Student: What is the target, and where does the binder sit?

Tutor: It is a Maritimibacter protein annotated as acetolactate synthase, possibly a single domain. The binder, a nanobody, covers strands, loops and a little helix, where acidic side chains lie beside hydrophobic ones. All structures and binding effects here are computed predictions, not measurements.

Student: Here is the target sequence: MLAAFAASLALPAVAQEEIALPSGSAVTYHDFIWGEPGPAGLTIRFRFLDPELPGRKDAEGVIDATEDTQYLCEFFALERIASTGPQPKQIVISISDRPVEFGEPDPDVTQIFEAYSYRDGTCIWEMF

And the starting nanobody: EVQLVESGGRLVRTGGSLRLSCAASGFVSGIYVMGWFRQAPGKEREVVAAIKIRRGITTHASFVKGRFTISRDNAKNTVYLQMNSLKPEDTAVYYCAARRAVPDDGDDWYNYWGQGTQVTVSS

In silico complex, binder last:
């Protein structure tokens, strides 16, 4: 008895629909990373692209995407981790201006990310 | 380039209160999150509380159950941890940590760490 769910799906070519965000910005869904543990245990990472992300930096180089990443967690990620299979302890939402290889930092890429736990349909911002 | 200095750790009795401070200096623009971690003898380091510097949004570990409160003083580049109703199990070295908006190493969620300050809670 076991239900081992490997992330074995090759994603089909999908229309690159923009997802409108509370800030007025938009992203496209890129991919997910599953099975690589995070500091709080089993983690799923949903990664999004926004080529305009560098332009969101303020004078101190900060991008405040608090509402956007919360929205993506609650309205994109939660439905995709619904009641089948192992439940992650942590959801990570990332937005980058272009694709990056997981685990290989690129200082020329603008990227933000946030981690969440979840309860009763709500994502709860967590520091890890 | 960024230095974090904790202060305020000391010996207190069970039920007591203590306020820790973490002052950030150097190139502090771009710091996005600051937080407190702790490590007790024989245990792994664990998160206690964190704050998004710009918005003031906070999170606290469940094991502190409203006893601890993180806050920030905008003028001083300082975060605080107010610790109330202290218990012996709160005994640990408490570390301040900070994260910029853009990671500069792939696996490191926090770019900068303080040296730690000892909190000891006696029976």
């Amino acid at each position: 008895m076991l239900a081992a769910f490997a992330a074995s799906l090759a994603l089909p070519a999908v229309a690159q629909e923009e997802i409108a965000l509370p800030s007025g910005s938009a992203v496209t869904y890129h991919d997910f990373i599953w099975g690589e543990p995070g500091p709080a245990g089993l983690t799923i990472r949903f990664r999004f692209l926004d080529p305009e992300l560098p332009g969101r930096k303020d004078a101190e180089g900060v991008i405040d995407a608090t509402e956007d990443t919360q929205y993506l967690c609650e309205f994109f990620a939660l439905e995709r981790i619904a009641s089948t299979g192992p439940q992650p302890k942590q959801i990570v939402i990332s937005i980058s201006d272009r694709p990056v290889e997981f685990g290989e930092p690129d200082p020329d890429v603008t990227q933000i990310f946030e981690a969440y736990s979840y309860r009763d349909g709500t994502c709860i911002w967590e520091m890890f | 380039e960024v230095q974090l200095v904790e202060s305020g750790g000391r010996l207190v009795r069970t039920g007591g209160s203590l306020r820790l401070s973490c002052a950030a200096s150097g190139f502090v623009s771009g710091i996005y999150v600051m937080g407190w971690f702790r490590q007790a003898p024989g245990k792994e380091r664990e998160v206690v509380a964190a704050i998004k510097i710009r918005r003031g949004i906070t999170t606290h570990a469940s094991f502190v159950k409203g006893r601890f409160t993180i806050s920030r003083d905008n003028a001083k580049n300082t975060v605080y941890l107010q610790m109330n109703s202290l218990k012996p199990e709160d005994t640990a070295v408490y570390y301040c940590a900070a994260r910029r908006a853009v990671p500069d190493d792939g696996d490191d969620w926090y770019n900068y760490w303080g040296q730690g300050t000892q909190v000891t809670v006696s029976s």

Numbering is sequential along each chain, with no antibody scheme. Each step modifies the template, our best design so far. What does W109K do in CDR3?

Tutor: Predicted binding is weaker. Trp109 lies against the target's Pro39, Val92, Phe113 and Phe128, whereas lysine only grazes Phe113. This hydrophobic patch probably suits a broad ring better than a slim, charged chain.

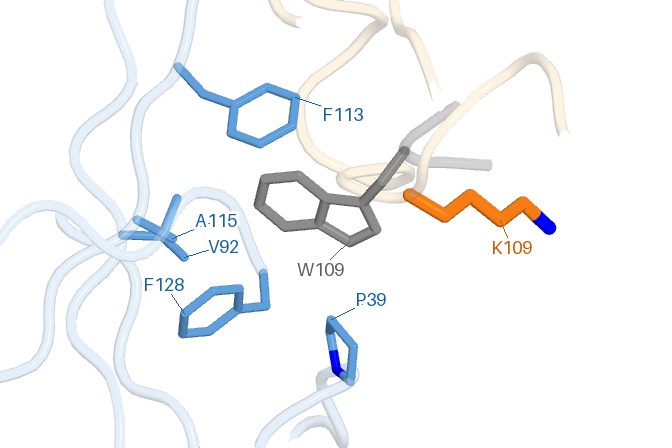
W109K beside target Pro39, Val92, Phe113 and Phe128, with the old side chain gray, the new one orange and target residues blue. Here and below, any dashes link polar atoms that lie close in one sampled model; only those that persist from model to model count as bonds in the text.

Student: What about Y32F in CDR1?

Tutor: Predicted binding is about the same, so the template stays. Removing the hydroxyl costs a hydrogen bond to target Glu114, but the ring settles against target Val62 and Asp64, which may compensate.

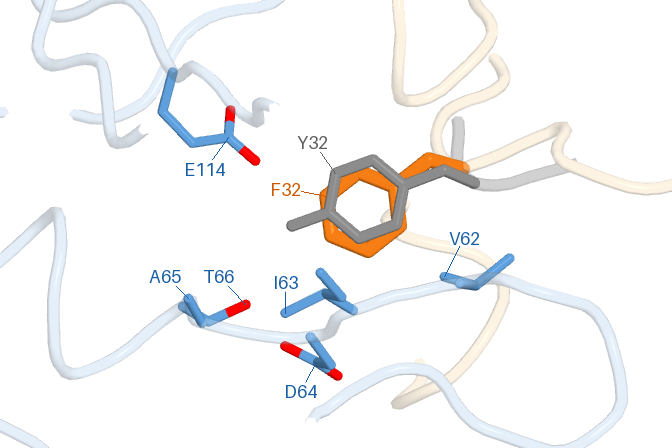
Y32F near target Val62, Asp64 and Glu114.

Student: And T59I in CDR2?

Tutor: It makes predicted binding much weaker. Thr59 rests on target Trp125 and hydrogen-bonds to its backbone. Isoleucine lacks the hydroxyl, a plausible cause, but this variant cannot be placed reliably, so its contacts are unknown.

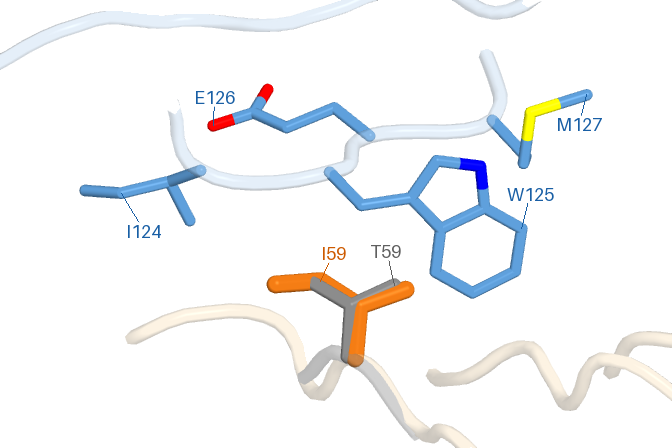
T59I beside target Trp125, Glu126 and Met127.

Student: How does D104T in CDR3 fare?

Tutor: Predicted binding is stronger, and this becomes the template. Neither residue keeps a consistent contact with the target, although binder Arg55 now leans on target Thr66. Shedding negative charge near an acidic target may help, but the contacts give no clear explanation.

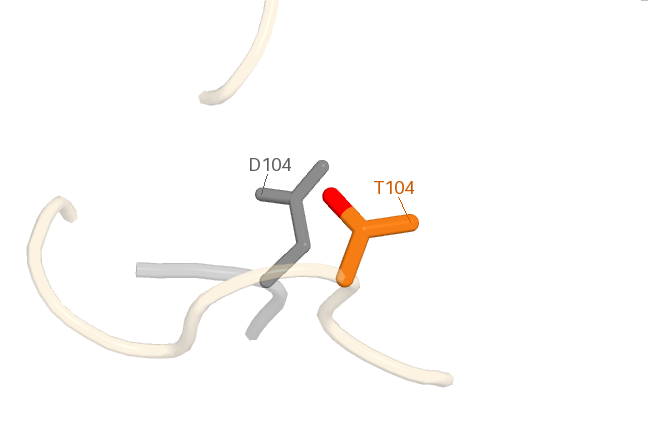
D104T, with no target residue near enough to draw.

Student: What happens with A101S in the same loop?

Tutor: This replacement gives stronger predicted binding and is carried forward. Serine keeps alanine's contact with target Val62 and adds a hydrogen bond to the backbone of target Ile63, the likely benefit. Among other shifts, binder Tyr32 moves its hydrogen bond from target Glu114 to Asp64.

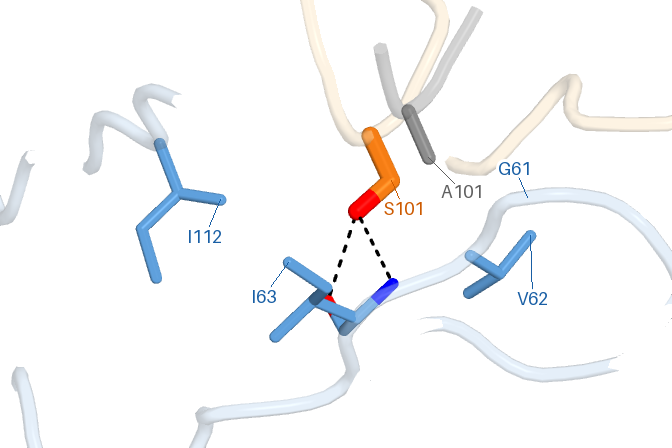
A101S beside target Val62 and Ile63.

Student: And S101Y?

Tutor: Predicted binding is far weaker. Tyrosine reaches the target's Gly61, Val62, Ile63 and Ile112 but gives up the backbone hydrogen bond. Binder Tyr32 also loses target Asp64, and binder Val102 loses target Ile63, suggesting that the ring crowds its neighbors.

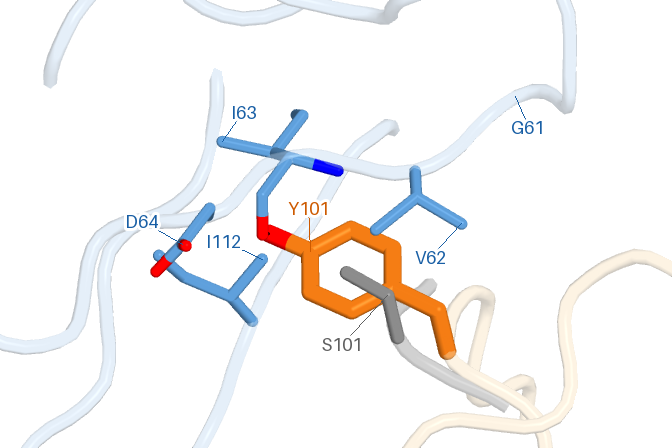
S101Y among target Gly61, Val62, Ile63 and Ile112.

Student: What does P103I do, further along CDR3?

Tutor: It strengthens predicted binding and joins the template. Both residues lie against target Phe113, but isoleucine adds a backbone-to-backbone hydrogen bond with target Gln111. Proline has no amide hydrogen and restricts the chain, so replacing it probably permits this pairing. Binder Trp109 also regains contact with target Phe113.

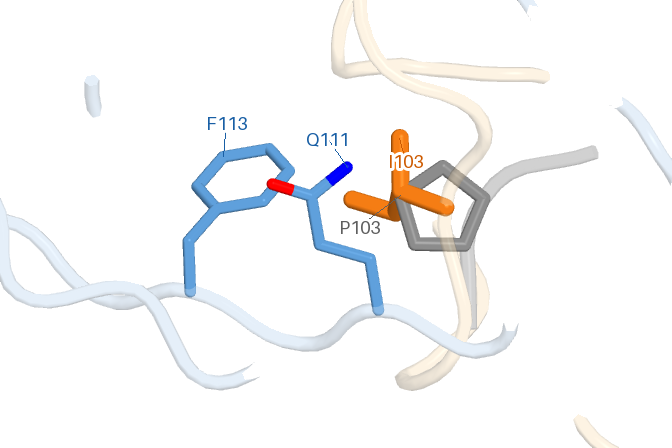
P103I beside target Gln111 and Phe113.

Student: How about R99Y, also in CDR3?

Tutor: Predicted binding comes out weaker. Arg99 forms a salt bridge with target Glu114, while tyrosine finds no lasting partner. Binder Tyr32 picks up a hydrogen bond to that glutamate, apparently a poor substitute for the charge pair.

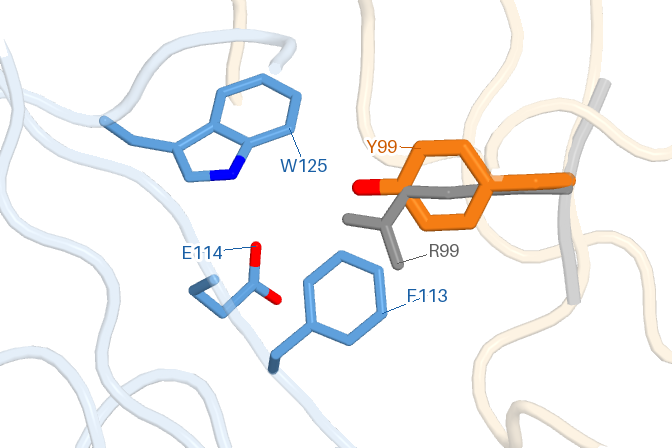
R99Y near target Phe113, Glu114 and Trp125.

Student: What does S101G give?

Tutor: Weaker predicted binding. Serine's hydrogen bond to target Ile63 disappears, and glycine only brushes target Val62, Ile63 and Ile112. Being small is seemingly not enough here.

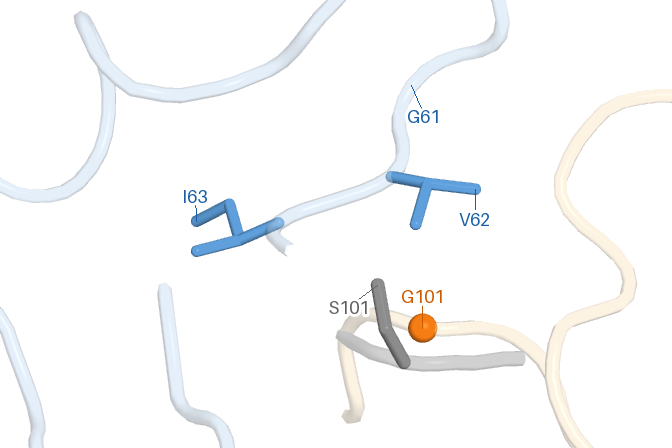
S101G beside target Gly61, Val62 and Ile63.

Student: And G30S in CDR1?

Tutor: Predicted binding is essentially unchanged, and the template keeps glycine. Either residue just skims target Glu60 and Val62. That glutamate gains a hydrogen bond from binder Ser29 but loses its salt bridge with binder Arg54, perhaps an even trade.

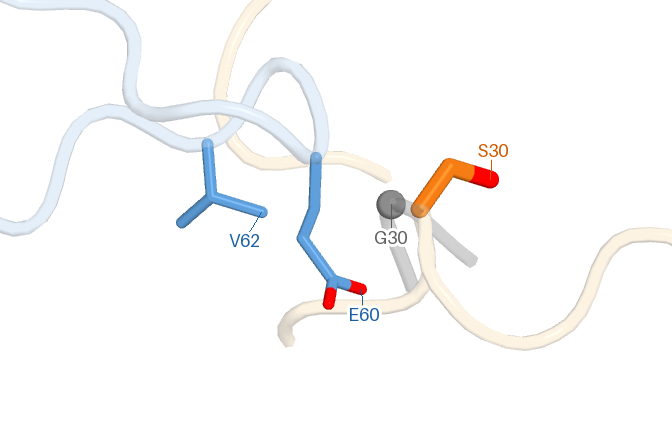
G30S near target Glu60 and Val62.

Student: What follows from D107N in CDR3?

Tutor: Predicted binding is stronger, so the template takes it. Aspartate has no stable target contact, and asparagine only lightly meets target Arg45, Phe102 and Gly103. Nearby, however, binder Thr104 gains a backbone-to-backbone hydrogen bond with target Asp106 and contact with target Pro107, while binder Asp105 meets target Pro105. Removing the charge may let the two loops settle together.

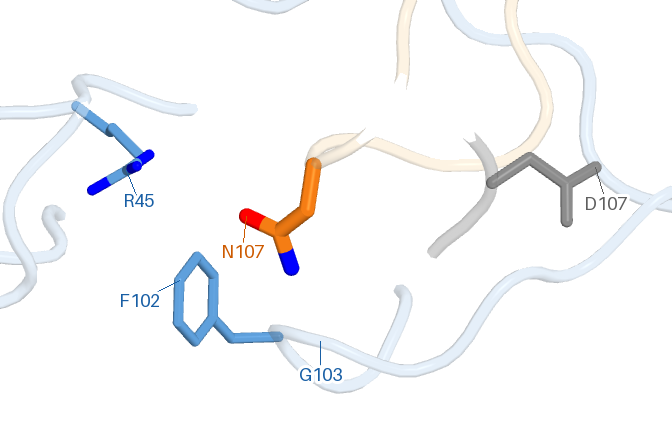
D107N near target Arg45, Phe102 and Gly103, with the old binder overlaid on the new pose.

Student: And Y110L, in that same loop?

Tutor: This step leaves predicted binding much weaker. Tyr110 makes only glancing contact with target Met127 and Phe128, and leucine holds none. Contacts shift elsewhere too, with binder Val47 losing target Met127. The ring might support CDR3's shape, but its direct contacts do not explain so large an effect.

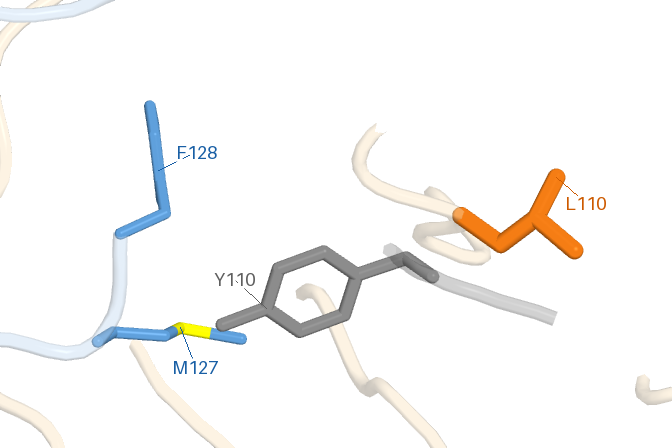
Y110L near target Met127 and Phe128.

Student: How does R55S in CDR2 compare?

Tutor: Predicted binding is about level, and the template stands. Arg55 forms salt bridges with target Asp64 and Glu67 and touches target Thr66, all of which serine gives up. Possibly those pairings barely repay the cost of shedding water and immobilizing a long side chain.

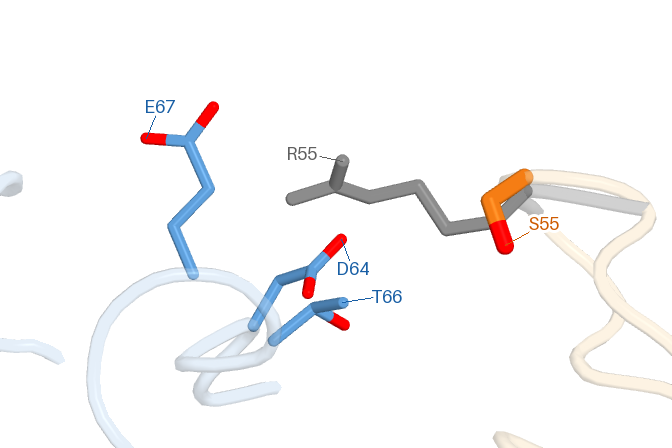
R55S beside target Asp64, Thr66 and Glu67.

Student: What about G30R?

Tutor: Here predicted binding weakens. Like glycine, arginine hardly engages target Glu60 and Val62. Binder Arg54 loses its bridge to target Glu60, but that also happens with G30S. The further losses, binder Ser101 against target Val62 and binder Asp105 against target Pro105, may matter more.

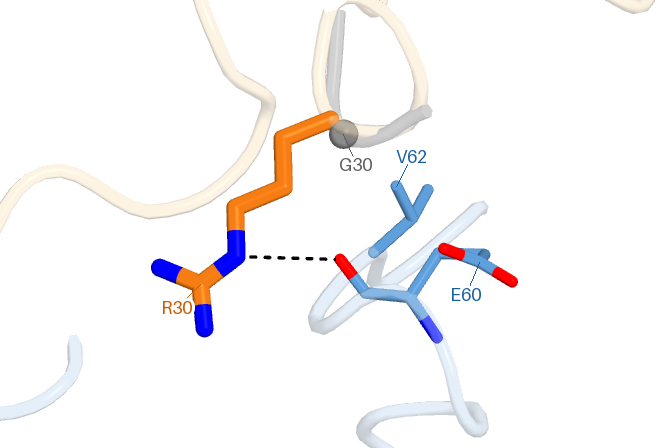
G30R near target Glu60 and Val62.

Student: What does V102L do in CDR3?

Tutor: The result is weaker predicted binding. Valine sits against target Ile63 and Thr110; leucine keeps the former but trades the latter for target Lys57. Binder Thr104 loses its hold on target Asp106 and Pro107, so the longer side chain may displace the loop.

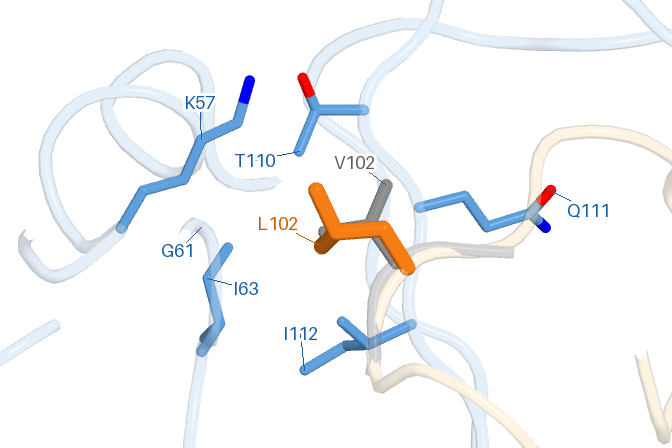
V102L among target Lys57, Ile63 and Thr110.

Student: And S101L?

Tutor: Predicted binding is much weaker. Leucine contacts target Ile63 and Ile112 but cannot make serine's hydrogen bond. As with S101Y, binder Tyr32 parts from target Asp64, which again suggests too much bulk.

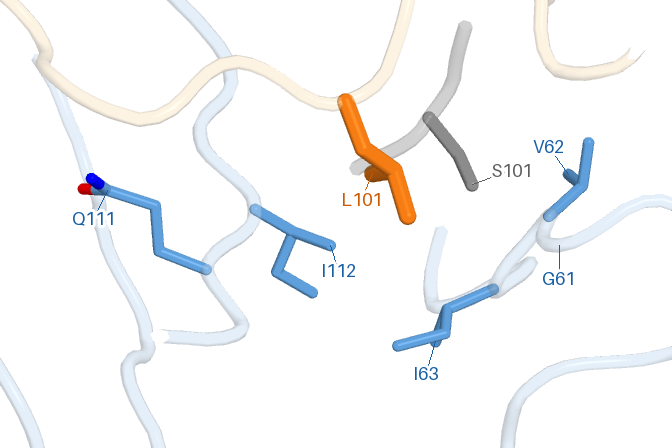
S101L among target Val62, Ile63 and Ile112.

Student: Which design is best overall?

Tutor: The one carrying A101S+P103I+D104T+D107N, all in CDR3. Its predicted binding is far stronger than the starting nanobody's, and its interface is modelled with confidence.

Its sequence is: EVQLVESGGRLVRTGGSLRLSCAASGFVSGIYVMGWFRQAPGKEREVVAAIKIRRGITTHASFVKGRFTISRDNAKNTVYLQMNSLKPEDTAVYYCAARRSVITDGNDWYNYWGQGTQVTVSS

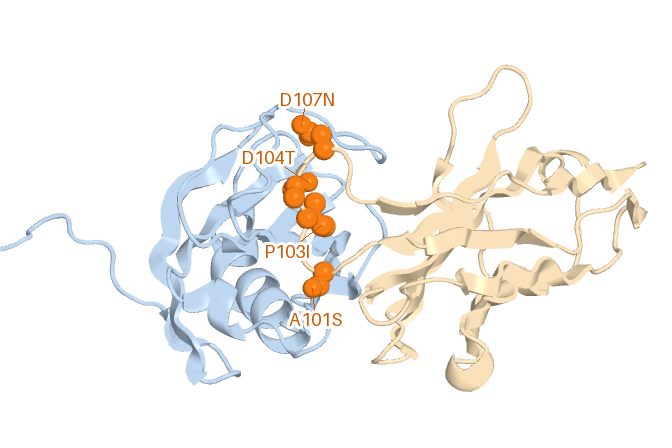
The final complex, with the target pale blue, the binder pale orange and the changed side chains as orange spheres.

Student: So what does this target want from a binder?

Tutor: The predictions favor a CDR3 that hydrogen-bonds to the target's backbone, through a small hydroxyl side chain at 101 and the main chain of Ile103 and Thr104. They prefer neutral residues to aspartate at 104 and 107, and valine to leucine at 102. They also favor keeping Trp109 on the hydrophobic patch, Arg99 opposite target Glu114, Thr59 against target Trp125, and Tyr110.

In the model, binder Lys52 and Arg54 pair with target acids, while binder Val33, Phe37, Val47 and Ala50 cover target Trp125 and Met127, though no step tests them. Phenylalanine at binder position 32 and serine at 30 or 55 appear tolerated. The predictions argue against bulk or glycine at 101, and against arginine at 30, where added positive charge finds no firm partner even on this acidic target.